Scientist: The target is a bacterial response regulatory domain-containing protein: MQIGVDSQRSIENKRVFVVESDEINSMGLQFMLADENETHVLSSVSAAIDKSQAWPPHLVLLGIGLIRSEGATLINLIKAAMNNVRILLVCDSADDSAVKAALAQGADGTLLTPLRIETVRRKVDSALGRAVPISIPVVRS

The starting binder is an antibody Fv: VH: QVQLQESGPGLVKPSQTLSLTCSFSGFPLNNALESIGWIRQPSGKGLEWLAHIYARGVKFYNPSLKSRLTISKDTSKNQVSLKITSVTAADTAVYFCAHYQKKLSAADYWGQGTLVTVSS VL: DIQMTQSTSSLSASVGDRVTITCRASQSIYNYLNWYQQKPGKAVKLLIYYASSLQSGVPSRFSGSGSGTDYTLTISSLQQEDFATYFCQQGLSSPYTFGQGTKLEIK

Modelled complex:
Amino acid sequence: MQIGVDSQRSIENKRVFVVESDEINSMGLQFMLADENETHVLSSVSAAIDKSQAWPPHLVLLGIGLIRSEGATLINLIKAAMNNVRILLVCDSADDSAVKAALAQGADGTLLTPLRIETVRRKVDSALGRAVPISIPVVRS
Amino acid sequence: QVQLQESGPGLVKPSQTLSLTCSFSGFPLNNALESIGWIRQPSGKGLEWLAHIYARGVKFYNPSLKSRLTISKDTSKNQVSLKITSVTAADTAVYFCAHYQKKLSAADYWGQGTLVTVSS
Amino acid sequence: DIQMTQSTSSLSASVGDRVTITCRASQSIYNYLNWYQQKPGKAVKLLIYYASSLQSGVPSRFSGSGSGTDYTLTISSLQQEDFATYFCQQGLSSPYTFGQGTKLEIK
């Protein structure tokens, strides 16, 4: 249950890049996130870096397939090119060596496939520093 | 054909600034993931990475030398430059420029190198 | 910084020998390990990238293996032109550090 829309969150929209080679995942992420964020789908890391010069993102959702093809050094490059950006890796397993290398390079977390709207929104909100929805705690021992 | 050629002063006096230029051809350095870097090798010693610059101007420096290094590029001339301030005899080395693969930080093409001697 | 160690500074071998050169990283580098060949007066040549991928134009007698912190360059049948110094380099994070080198000499 959402209580007090915008009273518990930042009033500023956040800019999110979806950089994912899998079209189903990229369209799904755009659908899940466009309502609460300014979301752009970019076909490559090179295109994302170019766009970021005029339109810097707060968050990049990066498909693990791009790490496998371009290397984990992309994480350092993205962090250097995009000031204060957070990076979540879109992947099917946290145990993948490409995922581990990217986390060692400073990626901020993962979004595991299959993508679920509730999980995606929660992880994106956390990466952006948004407050969670208010709930009434049950005090037990 | 990928080609890189270093040029430099040959001899530099202590405390001066060493300036090096890498002229390159056979690749346009227009992909945001491509970079050119500098590596040096003192006589009879190993290789030391110094800096590199990506096509969009993102720069990385060896932290041990960062305060003395400046890397820059002139895309209209296909050139990358390195400056090292306040040189000492420890900066005497062969200096190489290299093209880095857009992935994996592998230096896939190297210049022949240019010797710089720091001597009074 | 990630330190790269090549514990053997020099090796002697004969043409036709199988040669193995080792490299150890101070922490896991997830196969971001490259091998280079240097001959005096010549440009440095990339041989192997990503631990085991052969660079275009490099003879198939060269191969790379390893994982984690421990990596190996192998020359399956040494040729006259293979007498050189070999360096490993980690490509995971800057500064992109090199091993000290292993000089391969004629026995």

How does it sit on the target?

Colleague: All structures and binding outcomes here come from computation, not measurement. Numbering runs sequentially along each chain, without an antibody scheme.

The Fv covers a mostly helical surface. In CDR-H1, heavy Ala32 rests against target Ser46 and Ile49, and heavy Leu33 against Val45, Glu70 and Leu74. In CDR-H2, heavy Arg56 forms a salt bridge with target Asp50, while heavy Tyr54, Val58 and Phe60 cover target Asn76, Leu77, Ala80 and Ala81. In CDR-H3, heavy Lys103 reaches target Ser69 and Glu70. Light Tyr30, Tyr32 and Leu92 meet the target around Gly71, Ala72 and the helix from Lys100 to Gln105.

Scientist: Is heavy S105Y expected to increase affinity for the target?

Colleague: No, a large decrease is expected. Heavy Ser105 in CDR-H3 only grazes target Thr73, whereas tyrosine presses against it. The added contact doesn't explain the loss, though the ring may be too bulky here.

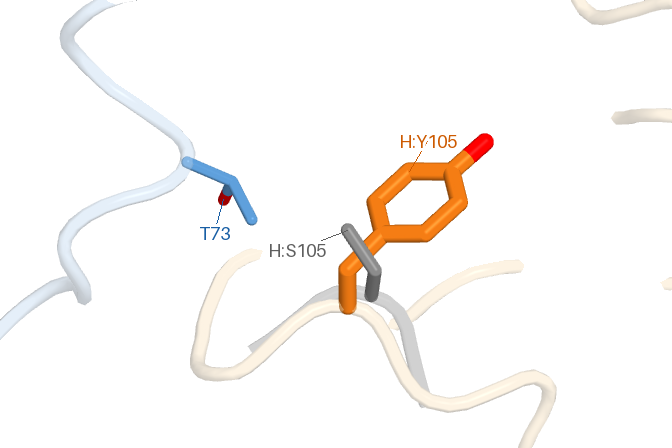
Heavy S105Y beside target Thr73, with the old side chain gray, the new one orange and the target blue. Here and below, any dashes link polar atoms that lie close in one sampled model; only those that persist from model to model count as bonds in the text.

Scientist: Tell me whether the heavy R56K/K103E mutant gains or loses affinity.

Colleague: Neither; predicted affinity is about the same. Heavy Lys56 keeps the salt bridge to target Asp50 and adds contact with Ile49. Heavy Glu103 stays against target Glu70 but loses the hydrogen bond to the Ser69 backbone. Both mutations may be tolerated, or their effects may cancel.

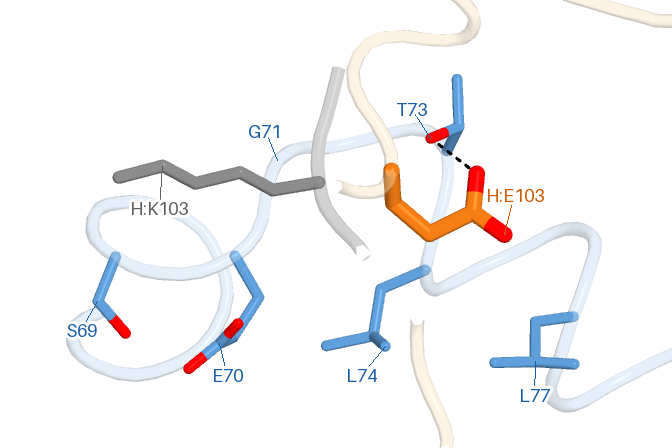
Heavy K103E with target Ser69, Glu70 and their neighbours.

Scientist: Evaluate how heavy N31S compares with the current lead.

Colleague: It is predicted to roughly match the lead, still the starting design. Either side chain at this CDR-H1 position only brushes target Ser46. Light Leu92 picks up contact with target Ala101, without evident benefit.

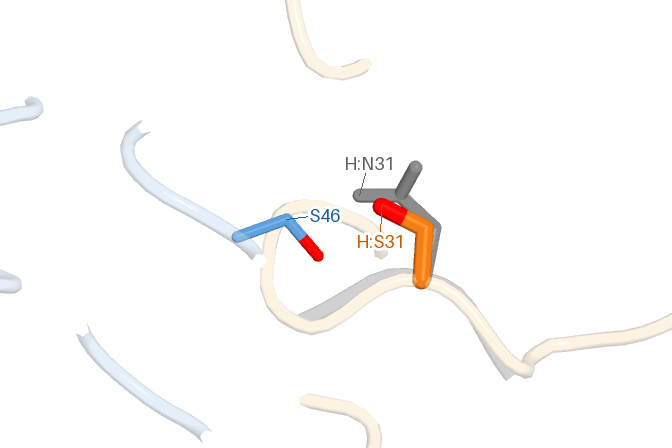
Heavy N31S near target Ser46.

Scientist: Can you tell me whether heavy N30S/A32S damages the interface?

Colleague: Yes, predicted binding suffers. Heavy position 30 has no lasting target contact either way. Heavy Ser32 hydrogen-bonds to target Ser46, as the alanine's backbone does, but lacks its snug fit against Ser46 and Ile49. Losing that fit could matter, although the two mutations can't be separated.

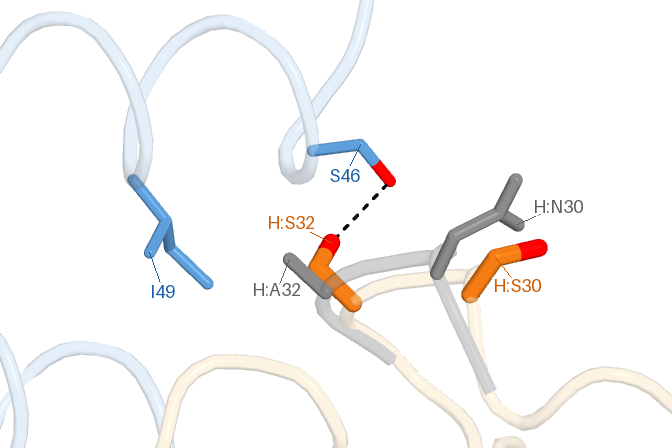
Heavy N30S/A32S with target Ser46 and Ile49.

Scientist: Is heavy Y54G/light L92W expected to raise affinity?

Colleague: No, a large drop is expected. In the lead, heavy Tyr54 lies against target Leu77, and light Leu92 in CDR-L3 contacts target Gln105, also hydrogen-bonding to it through the binder backbone. The mutant can't be placed reliably, so its contacts are unknown. Glycine removes an aromatic surface and tryptophan demands more room; either could be responsible.

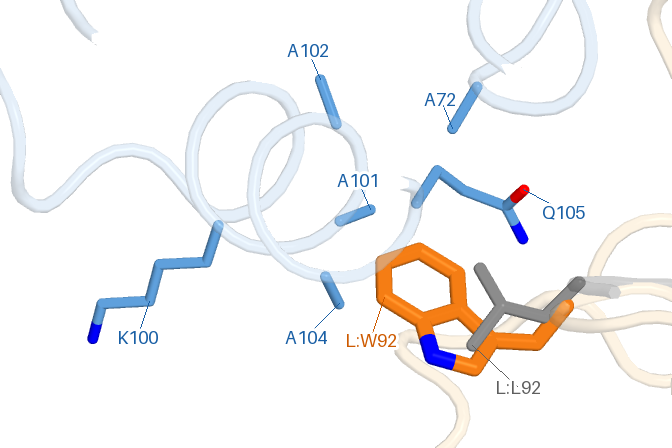
Light L92W, overlaid on the earlier design's pose, near target Ala72, Ala101 and Gln105.

Scientist: Does heavy L33W gain or lose affinity?

Colleague: It is predicted to lose a great deal. Tryptophan meets target Val45, Glu70 and Leu74 just as leucine does, and heavy Val58 gains contact with target Ala80. The contacts don't account for the drop; perhaps the large ring fits only with strain.

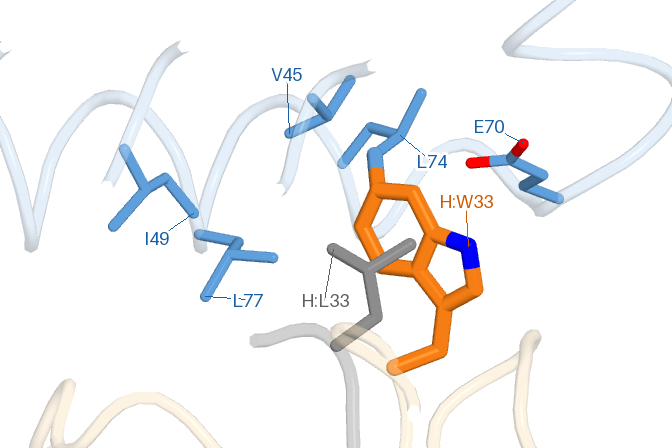
Heavy L33W among target Val45, Glu70 and Leu74.

Scientist: How does heavy R56N compare with the current lead?

Colleague: It is expected to underperform. The short, neutral asparagine gives up the salt bridge to target Asp50 and only skims Ile49 and Leu77. Since lysine keeps that bridge in the tolerated double mutant, positive charge seems useful here.

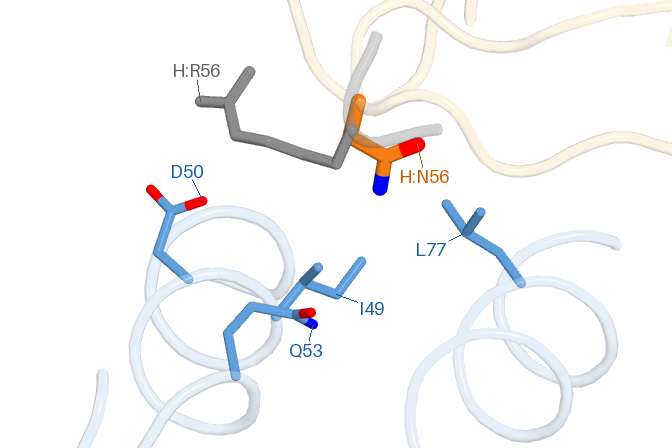
Heavy R56N with target Ile49, Asp50 and Leu77.

Scientist: Would heavy K103S/light S94A damage the interface?

Colleague: No, it is predicted to benefit binding, and this mutant becomes the current lead. Heavy Lys103's hydrogen bond to target Ser69 gives way to bonds from the Ser103 backbone to target Thr73 and the Glu70 backbone. In CDR-L3, light Ser94 just reaches target Asn76, while Ala94 has no consistent contact. CDR-H3 may settle better, but neither mutation can take the credit alone.

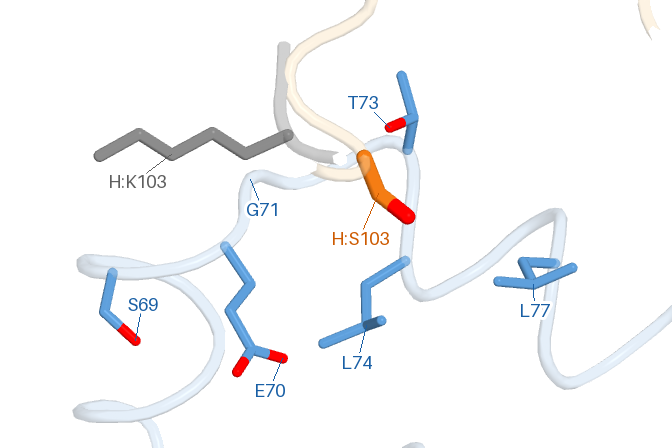
Heavy K103S with target Ser69, Glu70 and Thr73.

Scientist: Is heavy R56H expected to increase that lead's affinity?

Colleague: No, a decrease is expected. Histidine, usually uncharged, touches target Ile49 but forms no salt bridge with Asp50. Elsewhere, heavy Ala32 and Ser103 lose their respective hydrogen bonds to target Ser46 and Glu70, and heavy Leu33 leaves target Val45. The bridge may help steady those contacts.

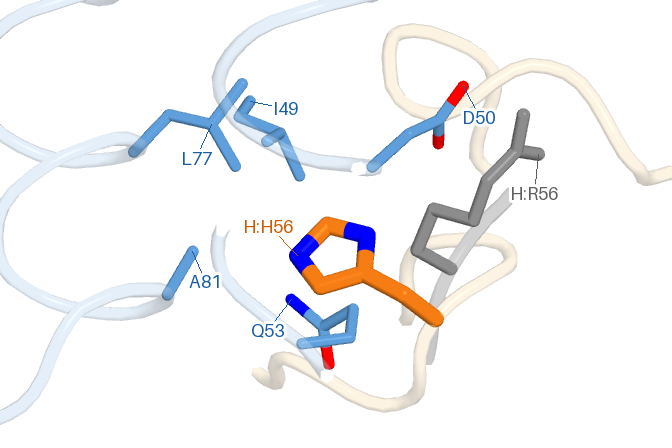
Heavy R56H near target Ile49 and Asp50.

Scientist: Tell me whether heavy K102S gains or loses affinity.

Colleague: Neither; computed affinity is essentially unchanged, and the lead stays. Both residues at this CDR-H3 position make only glancing contact with target Glu70, so there is no salt bridge to forfeit. Light Tyr32 loses contact with target Ala101 at no apparent cost.

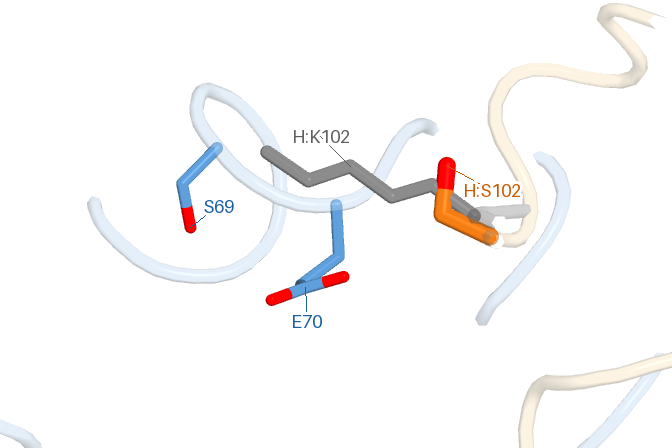
Heavy K102S beside target Ser69 and Glu70.

Scientist: Evaluate light P95D against the current lead.

Colleague: It is predicted to outperform the lead and is carried forward. Neither proline nor aspartate at this CDR-L3 position holds a target contact, but the surroundings shift. The light Ala94 backbone now hydrogen-bonds to target Asn76, heavy Ser105 bonds to target Thr73, and heavy Arg56 leans on target Ile49. In exchange, hydrogen bonds disappear between heavy Ser103 and target Glu70, light Tyr32 and target Ala72, and light Leu92 and target Gln105. The benefit looks indirect, perhaps because replacing the rigid proline lets the loop reseat.

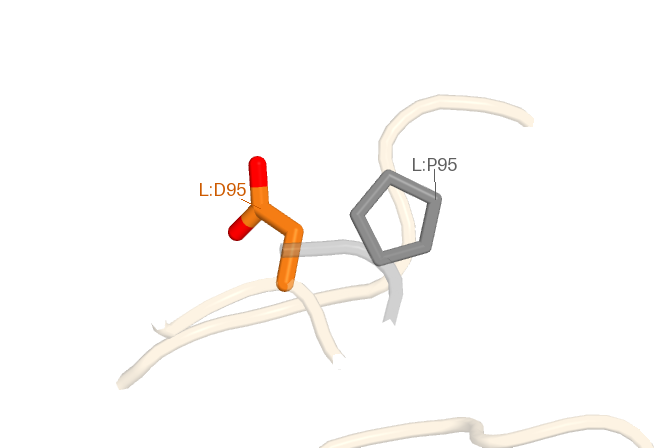
Light P95D, with no target residue close enough to draw.

Scientist: Can you tell me whether heavy A32Y harms the interface?

Colleague: Yes, modelled binding suffers. Tyrosine keeps alanine's contacts with target Ser46 and Ile49, adds Val45, Leu74 and Leu77, and hydrogen-bonds to Glu70. Heavy Ser103 also meets Glu70, and light Tyr32 regains its bond to target Ala72. However, heavy Leu33 loses target Val45 and Leu74, and heavy Arg56 loses Ile49. The ring seems to win its contacts by displacing its neighbours.

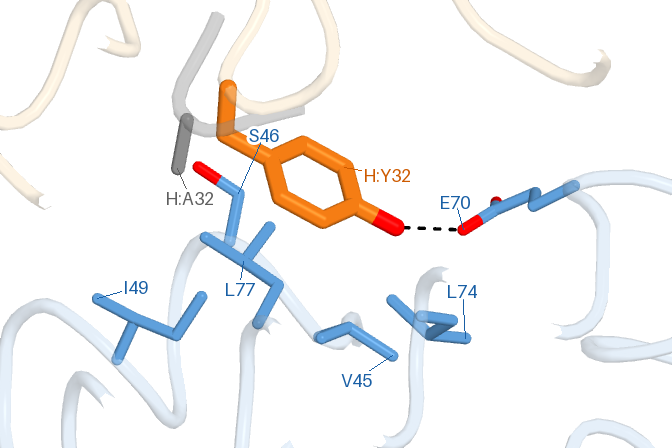
Heavy A32Y among target Val45, Ser46, Ile49, Glu70, Leu74 and Leu77.

Scientist: Should we expect heavy N31I to increase affinity?

Colleague: No, a decrease is expected. Isoleucine, like asparagine, scarcely reaches target Ser46, so the contacts offer no explanation. Given that serine is tolerated, this position may prefer a small polar residue.

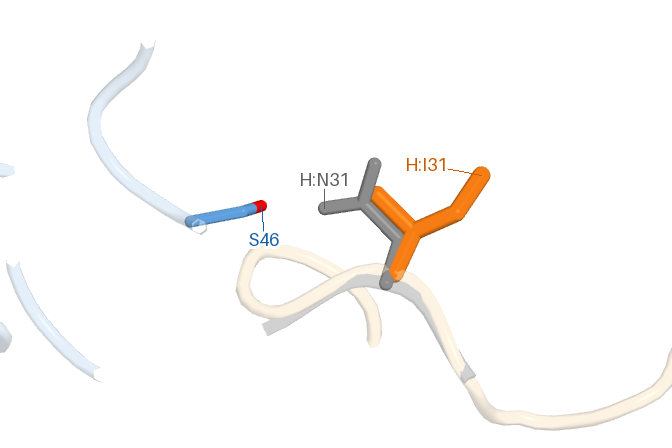
Heavy N31I near target Ser46.

Scientist: Does the heavy S103R mutant gain or lose affinity?

Colleague: Neither, by prediction. In the current lead, heavy Ser103 only brushes target Ser69 and Glu70. Arginine does the same, forming no salt bridge despite its charge.

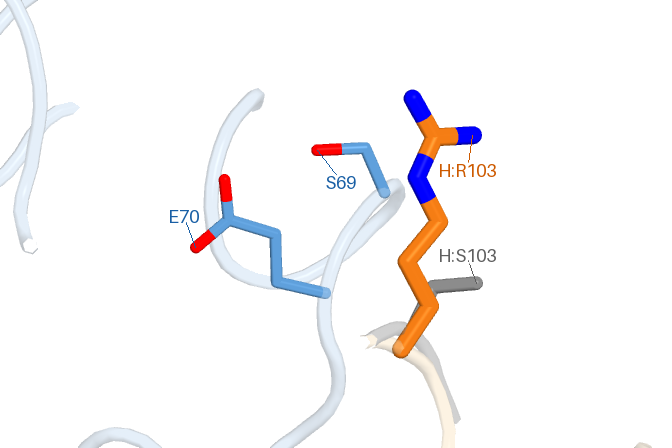
Heavy S103R with target Ser69 and Glu70.

Scientist: How does heavy S103K, which restores the starting residue, compare with the current lead?

Colleague: It is expected to roughly match it, so serine stays. Lysine likewise has only marginal contact with target Ser69 and Glu70. Serine therefore seems dispensable in this background, which cautions against crediting it for the earlier gain.

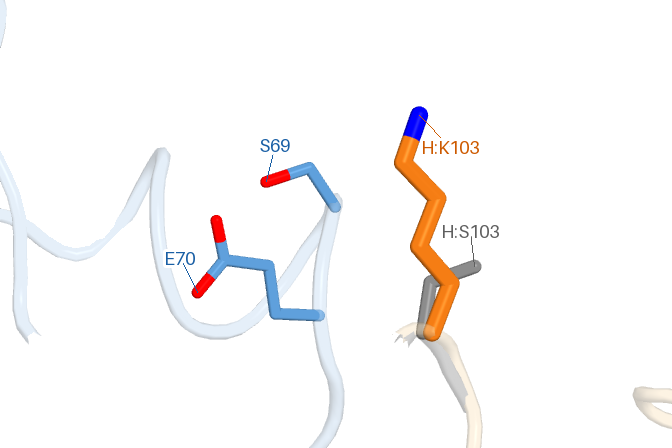
Heavy S103K with target Ser69 and Glu70.

Scientist: Would heavy R56Y damage the interface?

Colleague: Yes, binding is predicted to weaken. Tyrosine lies against target Ile49 and Asp50 but can't replace arginine's salt bridge. As with asparagine and histidine, the missing charge is the likely cause.

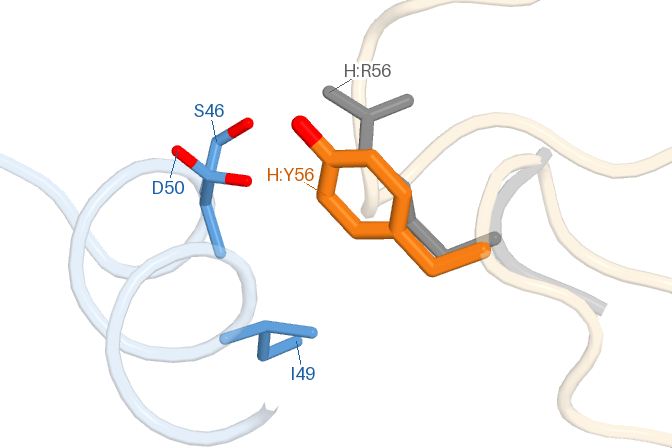
Heavy R56Y beside target Ser46, Ile49 and Asp50.

Scientist: Is light S93V expected to increase affinity?

Colleague: No, it is expected to lower it. Light Ser93 in CDR-L3 lightly touches target Thr73, Asn76 and Gln105; valine grazes only Gln105. Light Leu92 recovers its backbone hydrogen bond to Gln105, but light Ala94 loses both its bond and its close contact with Asn76. The branched side chain may tilt the loop away.

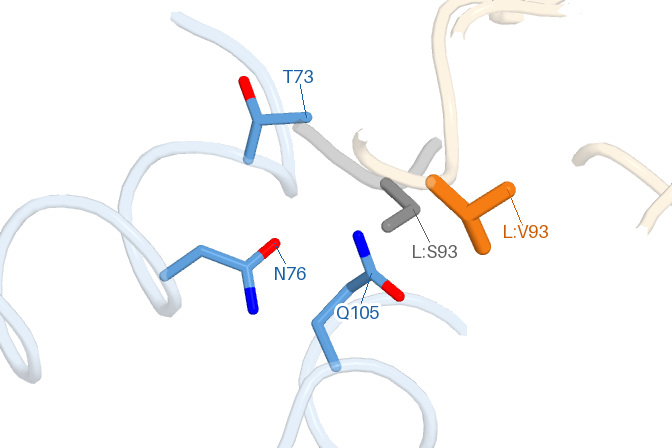
Light S93V with target Thr73, Asn76 and Gln105.

Scientist: Which design comes out best overall?

Colleague: The one carrying heavy K103S and light S94A/P95D. It is predicted to bind far better than the start, with a confidently modelled interface: VH: QVQLQESGPGLVKPSQTLSLTCSFSGFPLNNALESIGWIRQPSGKGLEWLAHIYARGVKFYNPSLKSRLTISKDTSKNQVSLKITSVTAADTAVYFCAHYQKSLSAADYWGQGTLVTVSS VL: DIQMTQSTSSLSASVGDRVTITCRASQSIYNYLNWYQQKPGKAVKLLIYYASSLQSGVPSRFSGSGSGTDYTLTISSLQQEDFATYFCQQGLSADYTFGQGTKLEIK

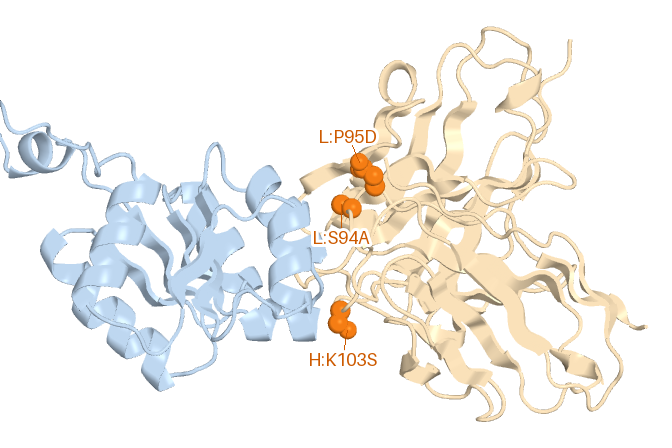
The final complex, with the target pale blue, the binder pale orange, and heavy K103S and light S94A/P95D as orange spheres.

Scientist: What does this target want from a binder?

Colleague: The predictions favor a positive side chain at heavy 56, paired with target Asp50: arginine, or possibly lysine. They favor a small alanine at heavy 32 beside leucine at heavy 33, sharing the hydrophobic patch of target Val45, Ile49 and Leu74. Heavy Tyr54, Val58 and Phe60 cover the helix around target Leu77, and light Tyr30, Tyr32 and Leu92 gather around target Ala101, though no single mutation isolates these aromatic and nonpolar residues.

Between those patches, the favored design uses hydrogen bonds: the heavy Leu104 backbone to target Glu70, heavy Ser105 to Thr73, and the light Ala94 backbone to Asn76. Aspartate is favored over proline at light 95, apparently for loop shape, while heavy 102 and 103 tolerate the polar replacements tried.

The predictions argue against neutral residues at heavy 56, large aromatics at heavy 32, 33 and 105, branched hydrophobics at heavy 31 and light 93, and the heavy Y54G/light L92W pair. They favor keeping the salt bridge and the existing close fit over adding bulk for extra contact.